Side-chain recognition between a minibinder and an archaeal PIN domain protein

The target was a PIN domain-containing protein from a Micrarchaeota archaeon: MATKICLDTDVVLDFFKGDMKTVQKIKQYSQADKLCLTSLSYFELLTVIRGSPRWEIVNIVEKMEMLDFDRKAAVRASKIYENAVETHLQLGMRELVIASVCISNKALLLTGKRQPYEGIKGLKFV

The starting design was a helical minibinder of 79 residues: MSEVEEELARRYPVLFAAMLHMFMILAAAEDNSPEEVRRRIRVAREAIEVLRRYGSDADRRKGVALVESQLRDEEARLQ

Backbone model:
């Protein structure tokens, strides 16, 4: 099975802005791996994209595998949350959801900012 | 090329090029038969010509560079 590479919202936005480093990374990983997107990132893209043909971008993004925040991911999220409370880790709700979805799907996260995710055990990056 | 695609290339050259690039990346994940690769090469070459038709400003040069990078990847698939 191909490795799943989950694109964080910022990576997708940087790609469509033509950021060459981001374009090269996505191109590199798309050759052997499966590009994925969480439902949360999809929601964020639907609300953030402005001044551009939104529908055309959405049609392309929909071709990626969508990773949902399902019951399995919710259980993972609760465990991450409990650990964050016990260790006083400052963790945003978006990062909690994205990380739990990635972990439950054995997906590697491609993100422009790793720092908000630091401390989450089991989350792996590309 | 459709009227919508030409308008995107005219008004939003970097976005147009990036959208095409993502489409081709996703298409290449599905089908790399020589026929499909040659078709994508033709599309990329047309896109470059459309971008250049509307000027040579920095955004259009960036758009052309993005499509050229994808064109090179497709050409390599035919080797």
């Amino acid at each position: 099975m191909a490795t799943k590479i989950c694109l964080d919202t910022d990576v997708v936005l940087d790609f469509f802005k033509g950021d060459m480093k981001t374009v090269q990374k996505i191109k590199q990983y798309s050759q052997a791996d499966k590009l994925c997107l969480t439902s949360l990132s999809y929601f964020e893209l639907l609300t953030v994209i402005r001044g551009s043909p939104r529908w055309e971008i959405v049609n392309i993004v929909e071709k990626m595998e969508m990773l949902d925040f399902d019951r399995k991911a919710a259980v993972r999220a609760s465990k991450i949350y409990e650990n964050a409370v016990e260790t006083h880790l400052q963790l945003g709700m978006r990062e909690l959801v994205i990380a739990s979805v990635c972990i439950s799907n054995k997906a590697l996260l491609l993100t422009g900012k790793r720092q908000p995710y630091e401390g989450i055990k089991g989350l792996k990056f590309v | 090329m459709s009227e919508v695609e030409e308008e995107l290339a005219r008004r939003y050259p970097v976005l147009f090029a990036a959208m095409l690039h993502m489409f081709m990346i996703l298409a290449a994940a599905e089908d790399n038969s020589p026929e499909e690769v040659r078709r994508r090469i033709r599309v990329a070459r047309e896109a470059i010509e459309v971008l250049r038709r509307y000027g040579s400003d920095a955004d259009r040069r960036k758009g052309v560079a993005l499509v050229e990078s994808q064109l090179r990847d497709e050409e390599a698939r035919l080797q």

The site was mostly helical, with a hydrophobic patch formed by target F15, F16, I57, I60 and M64. Target G18, M20, V23 and K27 lined one flank, while S52, P53, E56 and K63 bordered it elsewhere. The binder laid helix 2 across the patch, with helix 4 along the K27 flank and helix 1 near target P53. All structures and outcomes described here were computed, and none was checked by experiment. Each mutant carried edits to the binder and was compared with the incumbent, the best design up to that point.

The first mutant carried I25->R in helix 2, where isoleucine had rested against target F15 and K27. The edit was expected to hurt severely, and the binder could no longer be placed with confidence. Arginine probably brought an unwelcome positive charge between an aromatic ring and a lysine.

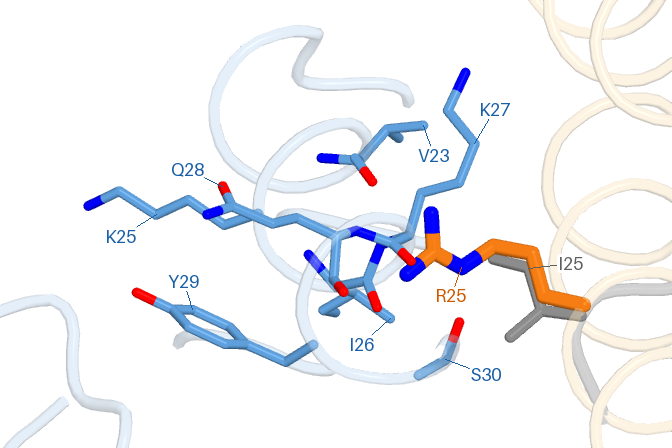
I25->R laid onto the incumbent's pose near target V23, I26 and K27, with the old side chain gray, the new one orange and target residues blue. Each close-up shows one of several predicted models, with close polar atoms joined by dashes; the description keeps to bonds found in a majority of the models.

A18->K and M19->F came together in helix 2. The alanine had sat against target F15 and F16, and the methionine had reached target F16, E56, I57 and I60. The pair was expected to hurt badly, and no reliable complex emerged. A buried charge or a rigid ring could each have disrupted the fit.

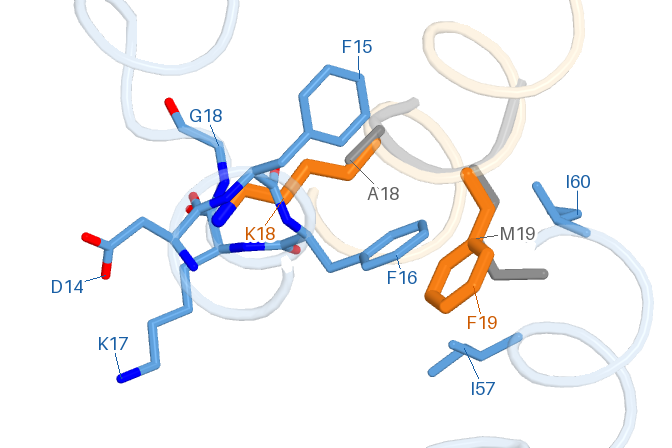
A18->K and M19->F laid onto the incumbent's pose beside target F15, F16, I57 and I60.

In helix 4, L66->A shortened a leucine that had leaned on target M20 and V23. This was expected to hurt greatly, and the binding mode became uncertain. Alanine was presumably too short to cover that hydrophobic flank.

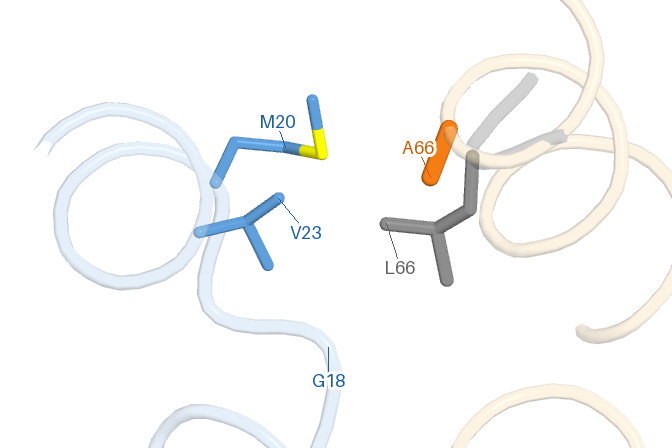
L66->A with target G18, M20 and V23.

The next mutant combined Y12->Q, at a loop residue that had grazed target P53, with H21->Y, at a helix 2 residue lying against target F15 and V23. Together they were expected to hurt severely, leaving no dependable placement. The larger ring at position 21 may have crowded the interface, although the loop edit could also have contributed.

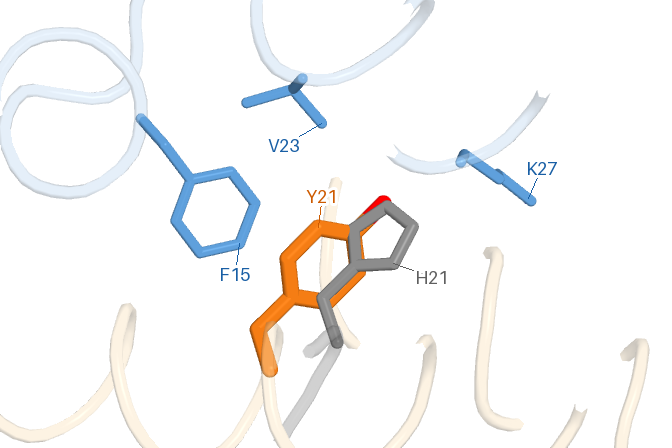
H21->Y with target F15, V23 and K27.

M22->F altered the middle of helix 2, where methionine had nestled among target F15, F16, I60 and M64. It was expected to hurt a great deal, and the complex could not be modelled confidently. Both residues are hydrophobic, so shape was the likely problem: methionine can bend into spaces that exclude a flat ring.

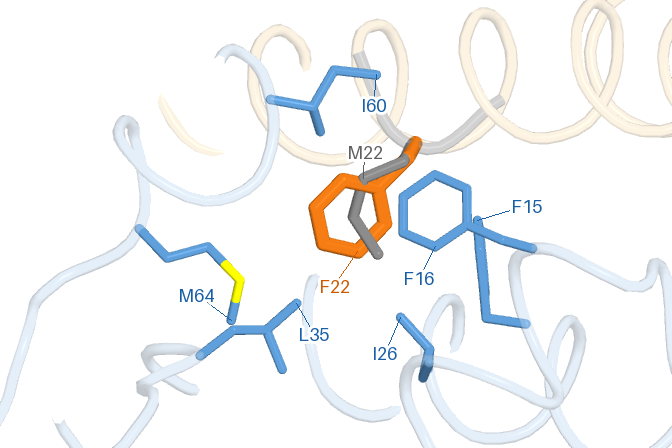
M22->F among target F15, F16, I60 and M64.

In helix 1, V4->R replaced a valine that had only brushed target E56. The edit was expected to help, and this mutant became the incumbent. Arginine formed a salt bridge with target E56 and hydrogen bonds to the side chain and backbone of target S52. Its length and charge apparently let it engage polar groups that valine could not use.

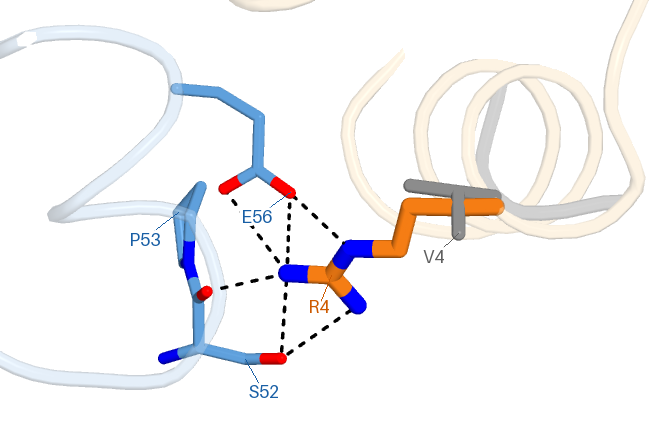
V4->R with target S52, P53 and E56.

With binder R4 in place, I25->Q changed the isoleucine beside target F15 and K27. It was expected to hurt badly and gave no trustworthy pose. Since glutamine is neutral, the result suggested that this position disfavored polar side chains even without a charge.

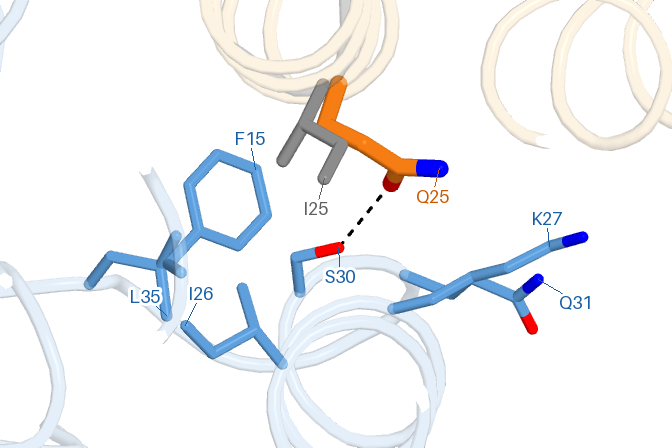
I25->Q with target F15, I26, K27 and S30.

Another mutant joined the reversal R4->V to M19->I. Arginine had bonded with target S52 and E56, while methionine had contacted target F16, E56, I57 and I60. The combination was expected to hurt greatly, and the binder's position was left unresolved. The starting design had also carried valine at position 4, so isoleucine at 19 seemed poorly tolerated in that original setting.

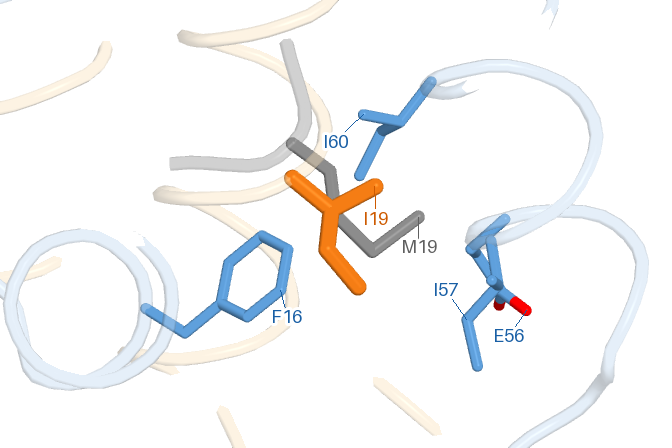
M19->I with target F16, E56, I57 and I60.

I25->V trimmed the side chain against target F15 and K27, and Q70->I replaced a helix 4 glutamine that had skimmed target K27. The pair was expected to make little difference, so the incumbent stayed. Valine kept contact with target K27 but lost F15, and the new isoleucine remained peripheral. A smaller residue seemed acceptable at position 25 provided it stayed nonpolar.

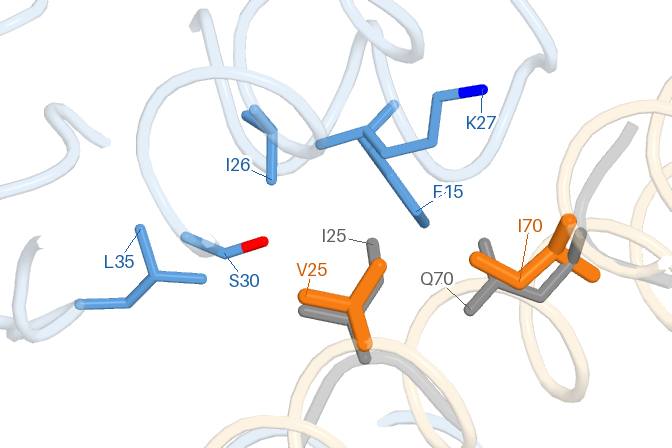
I25->V and Q70->I with target F15, I26 and K27.

Y12->L was paired with I25->N. In the incumbent, the tyrosine lay against target P53 and the isoleucine against target F15 and K27. These edits were expected to hurt severely, and no convincing arrangement was found. Asparagine fitted the pattern of polar residues faring poorly at position 25, though its effect could not be separated from the loss of tyrosine.

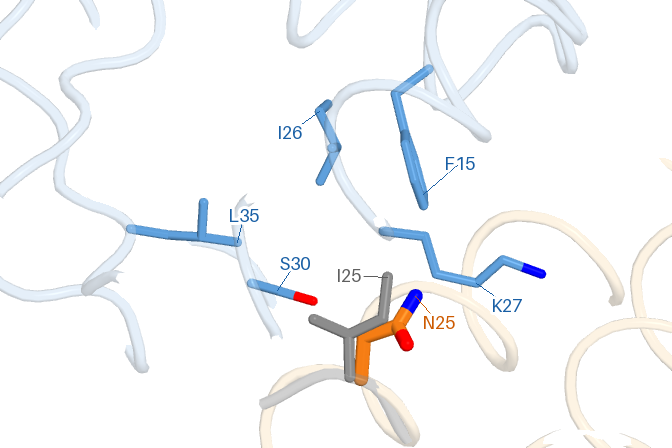
I25->N laid onto the incumbent's pose near target F15, I26 and K27.

M19->I then appeared with F23->A, one turn along helix 2. Methionine had touched target F16, E56, I57 and I60, whereas phenylalanine by now only grazed target I60. The pair was expected to help, and both edits entered the incumbent. Isoleucine contacted target F16 and E56, alanine stayed marginal, and binder L26 gained contact with target I60. Removing the ring may have let the helix settle and accommodate a branched residue at 19. However, the earlier M19->I mutant had also lacked R4, so the credit could not be assigned to one edit.

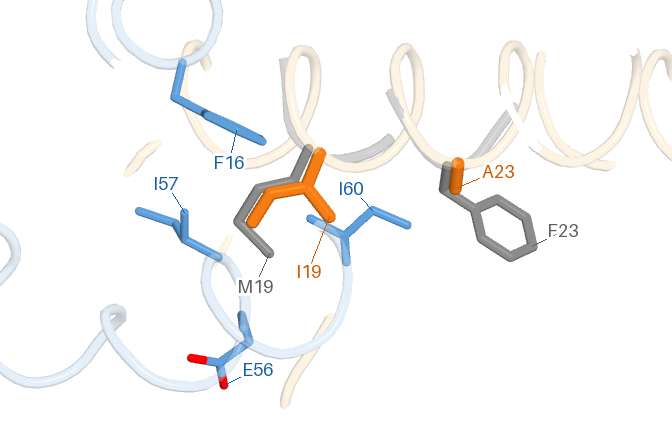
M19->I and F23->A with target F16, E56, I57 and I60.

A18->G removed the methyl group that had fitted against target F15 and F16. The edit was expected to hurt greatly. Glycine scarcely reached either ring, and contacts from binder H21, S69 and D73 to target V23, Q24 and K27 were lost, although binder E30 gained a salt bridge to target K34. Glycine probably left a cavity and may also have loosened the helix.

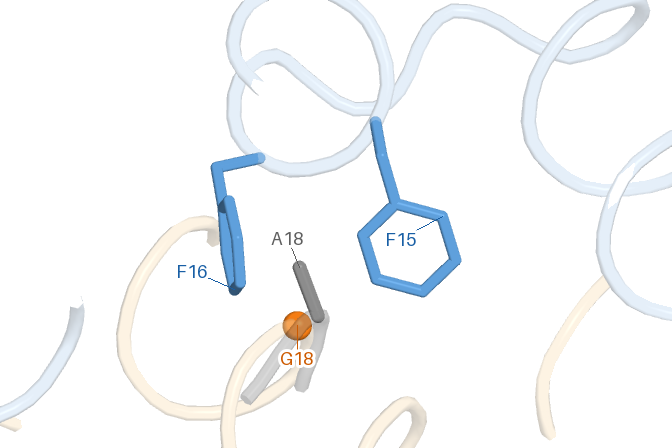
A18->G with target F15 and F16.

L15->H and I19->F changed adjacent turns of helix 2. Leucine had covered target F16, P53 and I57, and isoleucine had met target F16 and E56. The edits were expected to hurt badly. Histidine retained only target P53, while phenylalanine lay against target E56 and I60. Neither held target F16 any longer, a loss that new contacts around the rim apparently could not offset.

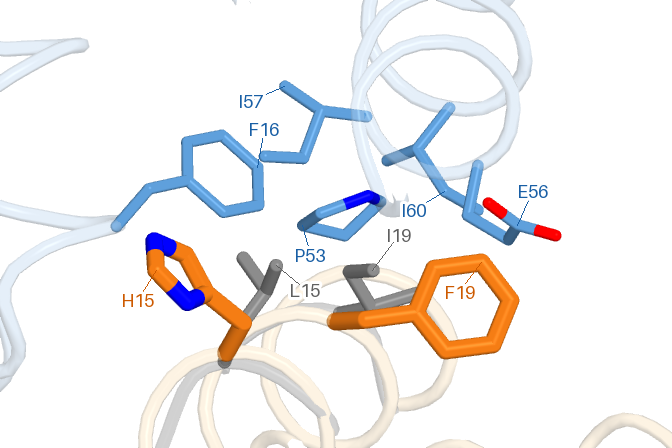
L15->H and I19->F with target F16, P53, E56, I57 and I60.

Farther along helix 2, L26->E replaced a leucine resting on target I60, K63 and M64. This was expected to hurt a great deal. Glutamate made only glancing contact with target I60 and K63 and formed no salt bridge, while binder H21 lost target F15 and binder L66 lost target V23. Despite the nearby lysine, this spot seemed to call for a hydrocarbon side chain.

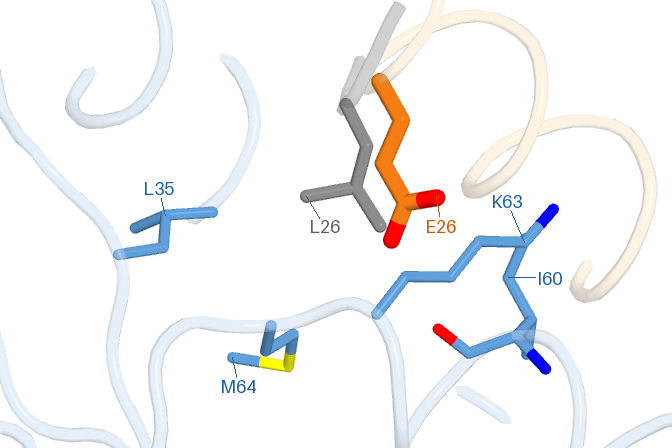
L26->E with target I60, K63 and M64.

R4->I and S69->A affected opposite flanks. Arginine had bonded to the backbone of target S52 and paired with target E56, and the helix 4 serine had hydrogen-bonded to target Q24 and K27. The two edits were expected to hurt severely. Isoleucine hardly reached target E56, and alanine kept only its backbone hydrogen bond to target K27. Lost polar contacts were the likely cause, with each edit's share unknown.

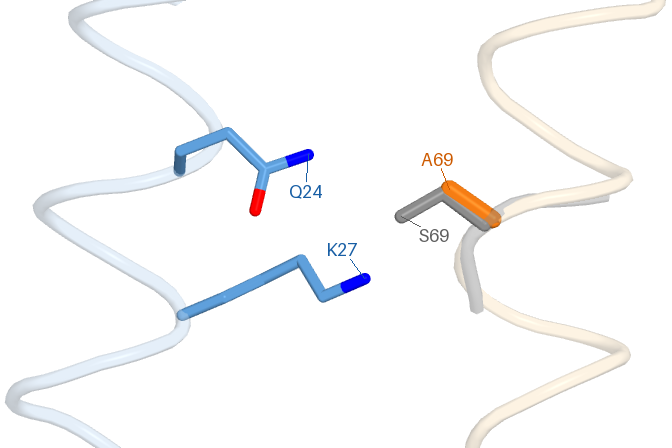
S69->A with target Q24 and K27.

A18->V enlarged the residue facing target F15 and F16. It was expected to hurt, though less than glycine had. Valine still touched both rings, but binder I25 lost target F15 and binder S69 lost its bond to target Q24. The extra bulk may have propped the helix away from the surface.

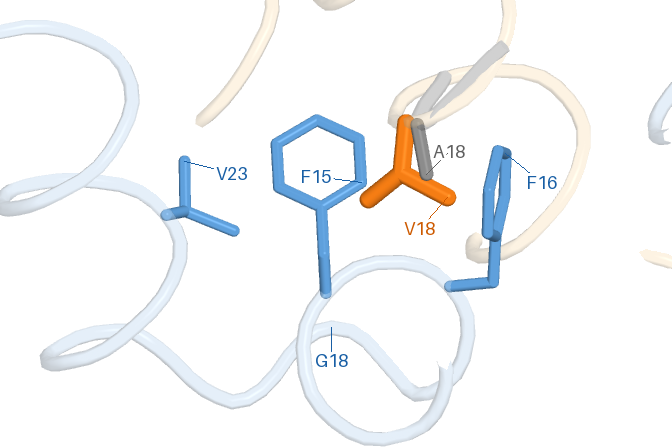
A18->V with target F15, F16, G18 and V23.

H21->V came with K62->H in helix 4. The original histidine had contacted target F15 and V23, and the lysine had rested on target G18. These edits were expected to help, and both were carried into a new incumbent. Valine kept target F15, while binder H62 hydrogen-bonded to the backbone of target G18 and lay against target M20. Binder D73 lost its packing against target K27 but kept the salt bridge. A compact nonpolar residue at 21, a ring offering both bonding and packing at 62, or the two together could have explained the gain.

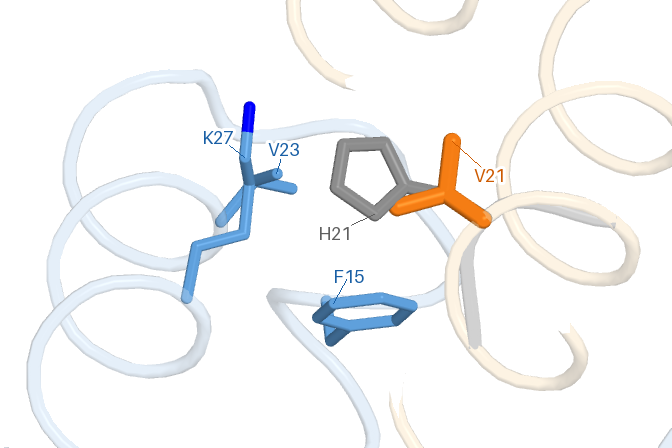
H21->V with target F15, V23 and K27.

A18->F was combined with Q70->E. Alanine had faced target F15 and F16, and glutamine had lightly touched target K27. The pair was expected to hurt greatly. Phenylalanine contacted target F15, G18, M20 and V23 but not F16, and glutamate formed a salt bridge with target K27. Binder I19 and A23 gained contacts, but binder Y12, V21 and L26 lost theirs with target P53, F15 and K63, respectively. Given the result with valine, crowding at position 18 was the likelier cause.

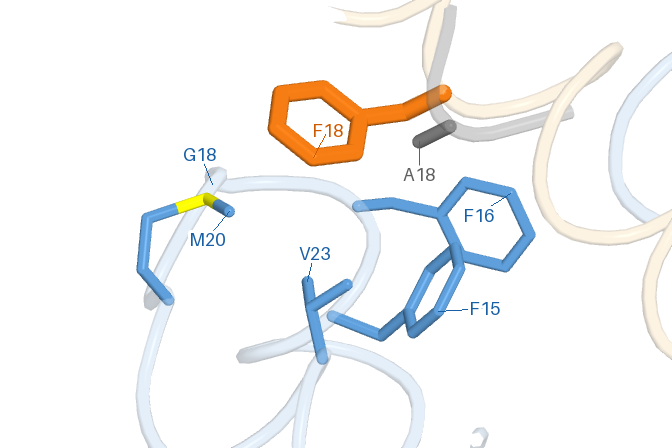
A18->F with target F15, F16, G18, M20 and V23.

The best design overall carried V4->R, M19->I, H21->V, F23->A and K62->H. Together these edits were expected to help greatly relative to the start, and the interface was predicted with confidence. Its sequence was: MSEREEELARRYPVLFAAILVMAMILAAAEDNSPEEVRRRIRVAREAIEVLRRYGSDADRRHGVALVESQLRDEEARLQ

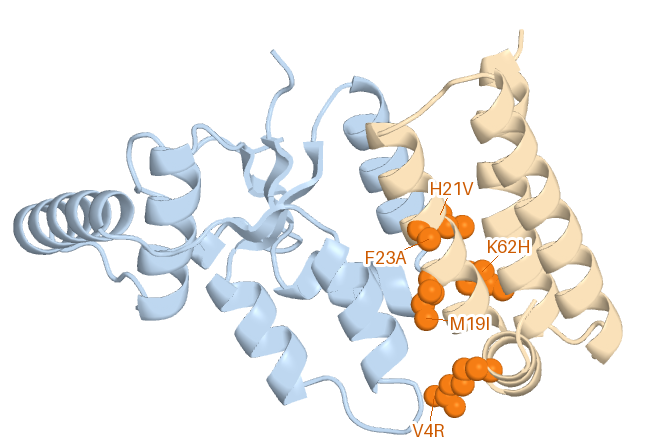
The whole final complex, with the target pale blue, the binder pale orange and the side chains that differ from the start as orange spheres.

The predictions favored a closely fitted nonpolar face on helix 2, with binder L15, A18, I19, V21, M22, I25 and L26 covering the patch around target F15 and F16. Position 18 did best with alanine, position 22 with flexible methionine, and positions 25 and 26 with aliphatic side chains. Isoleucine at 19 was favored only in the company of A23 and R4, and valine at 21 was seen only with H62.

Around that core, the predictions favored binder R4 reaching target S52 and E56, binder H62 at the backbone of target G18, binder L66 over target M20 and V23, and the polar binder residues S69 and D73 engaging target K27. They argued against putting charged or polar groups into the central face, adding aromatic bulk there, shrinking binder A18 or L66, or stripping the flanks of their polar bonds.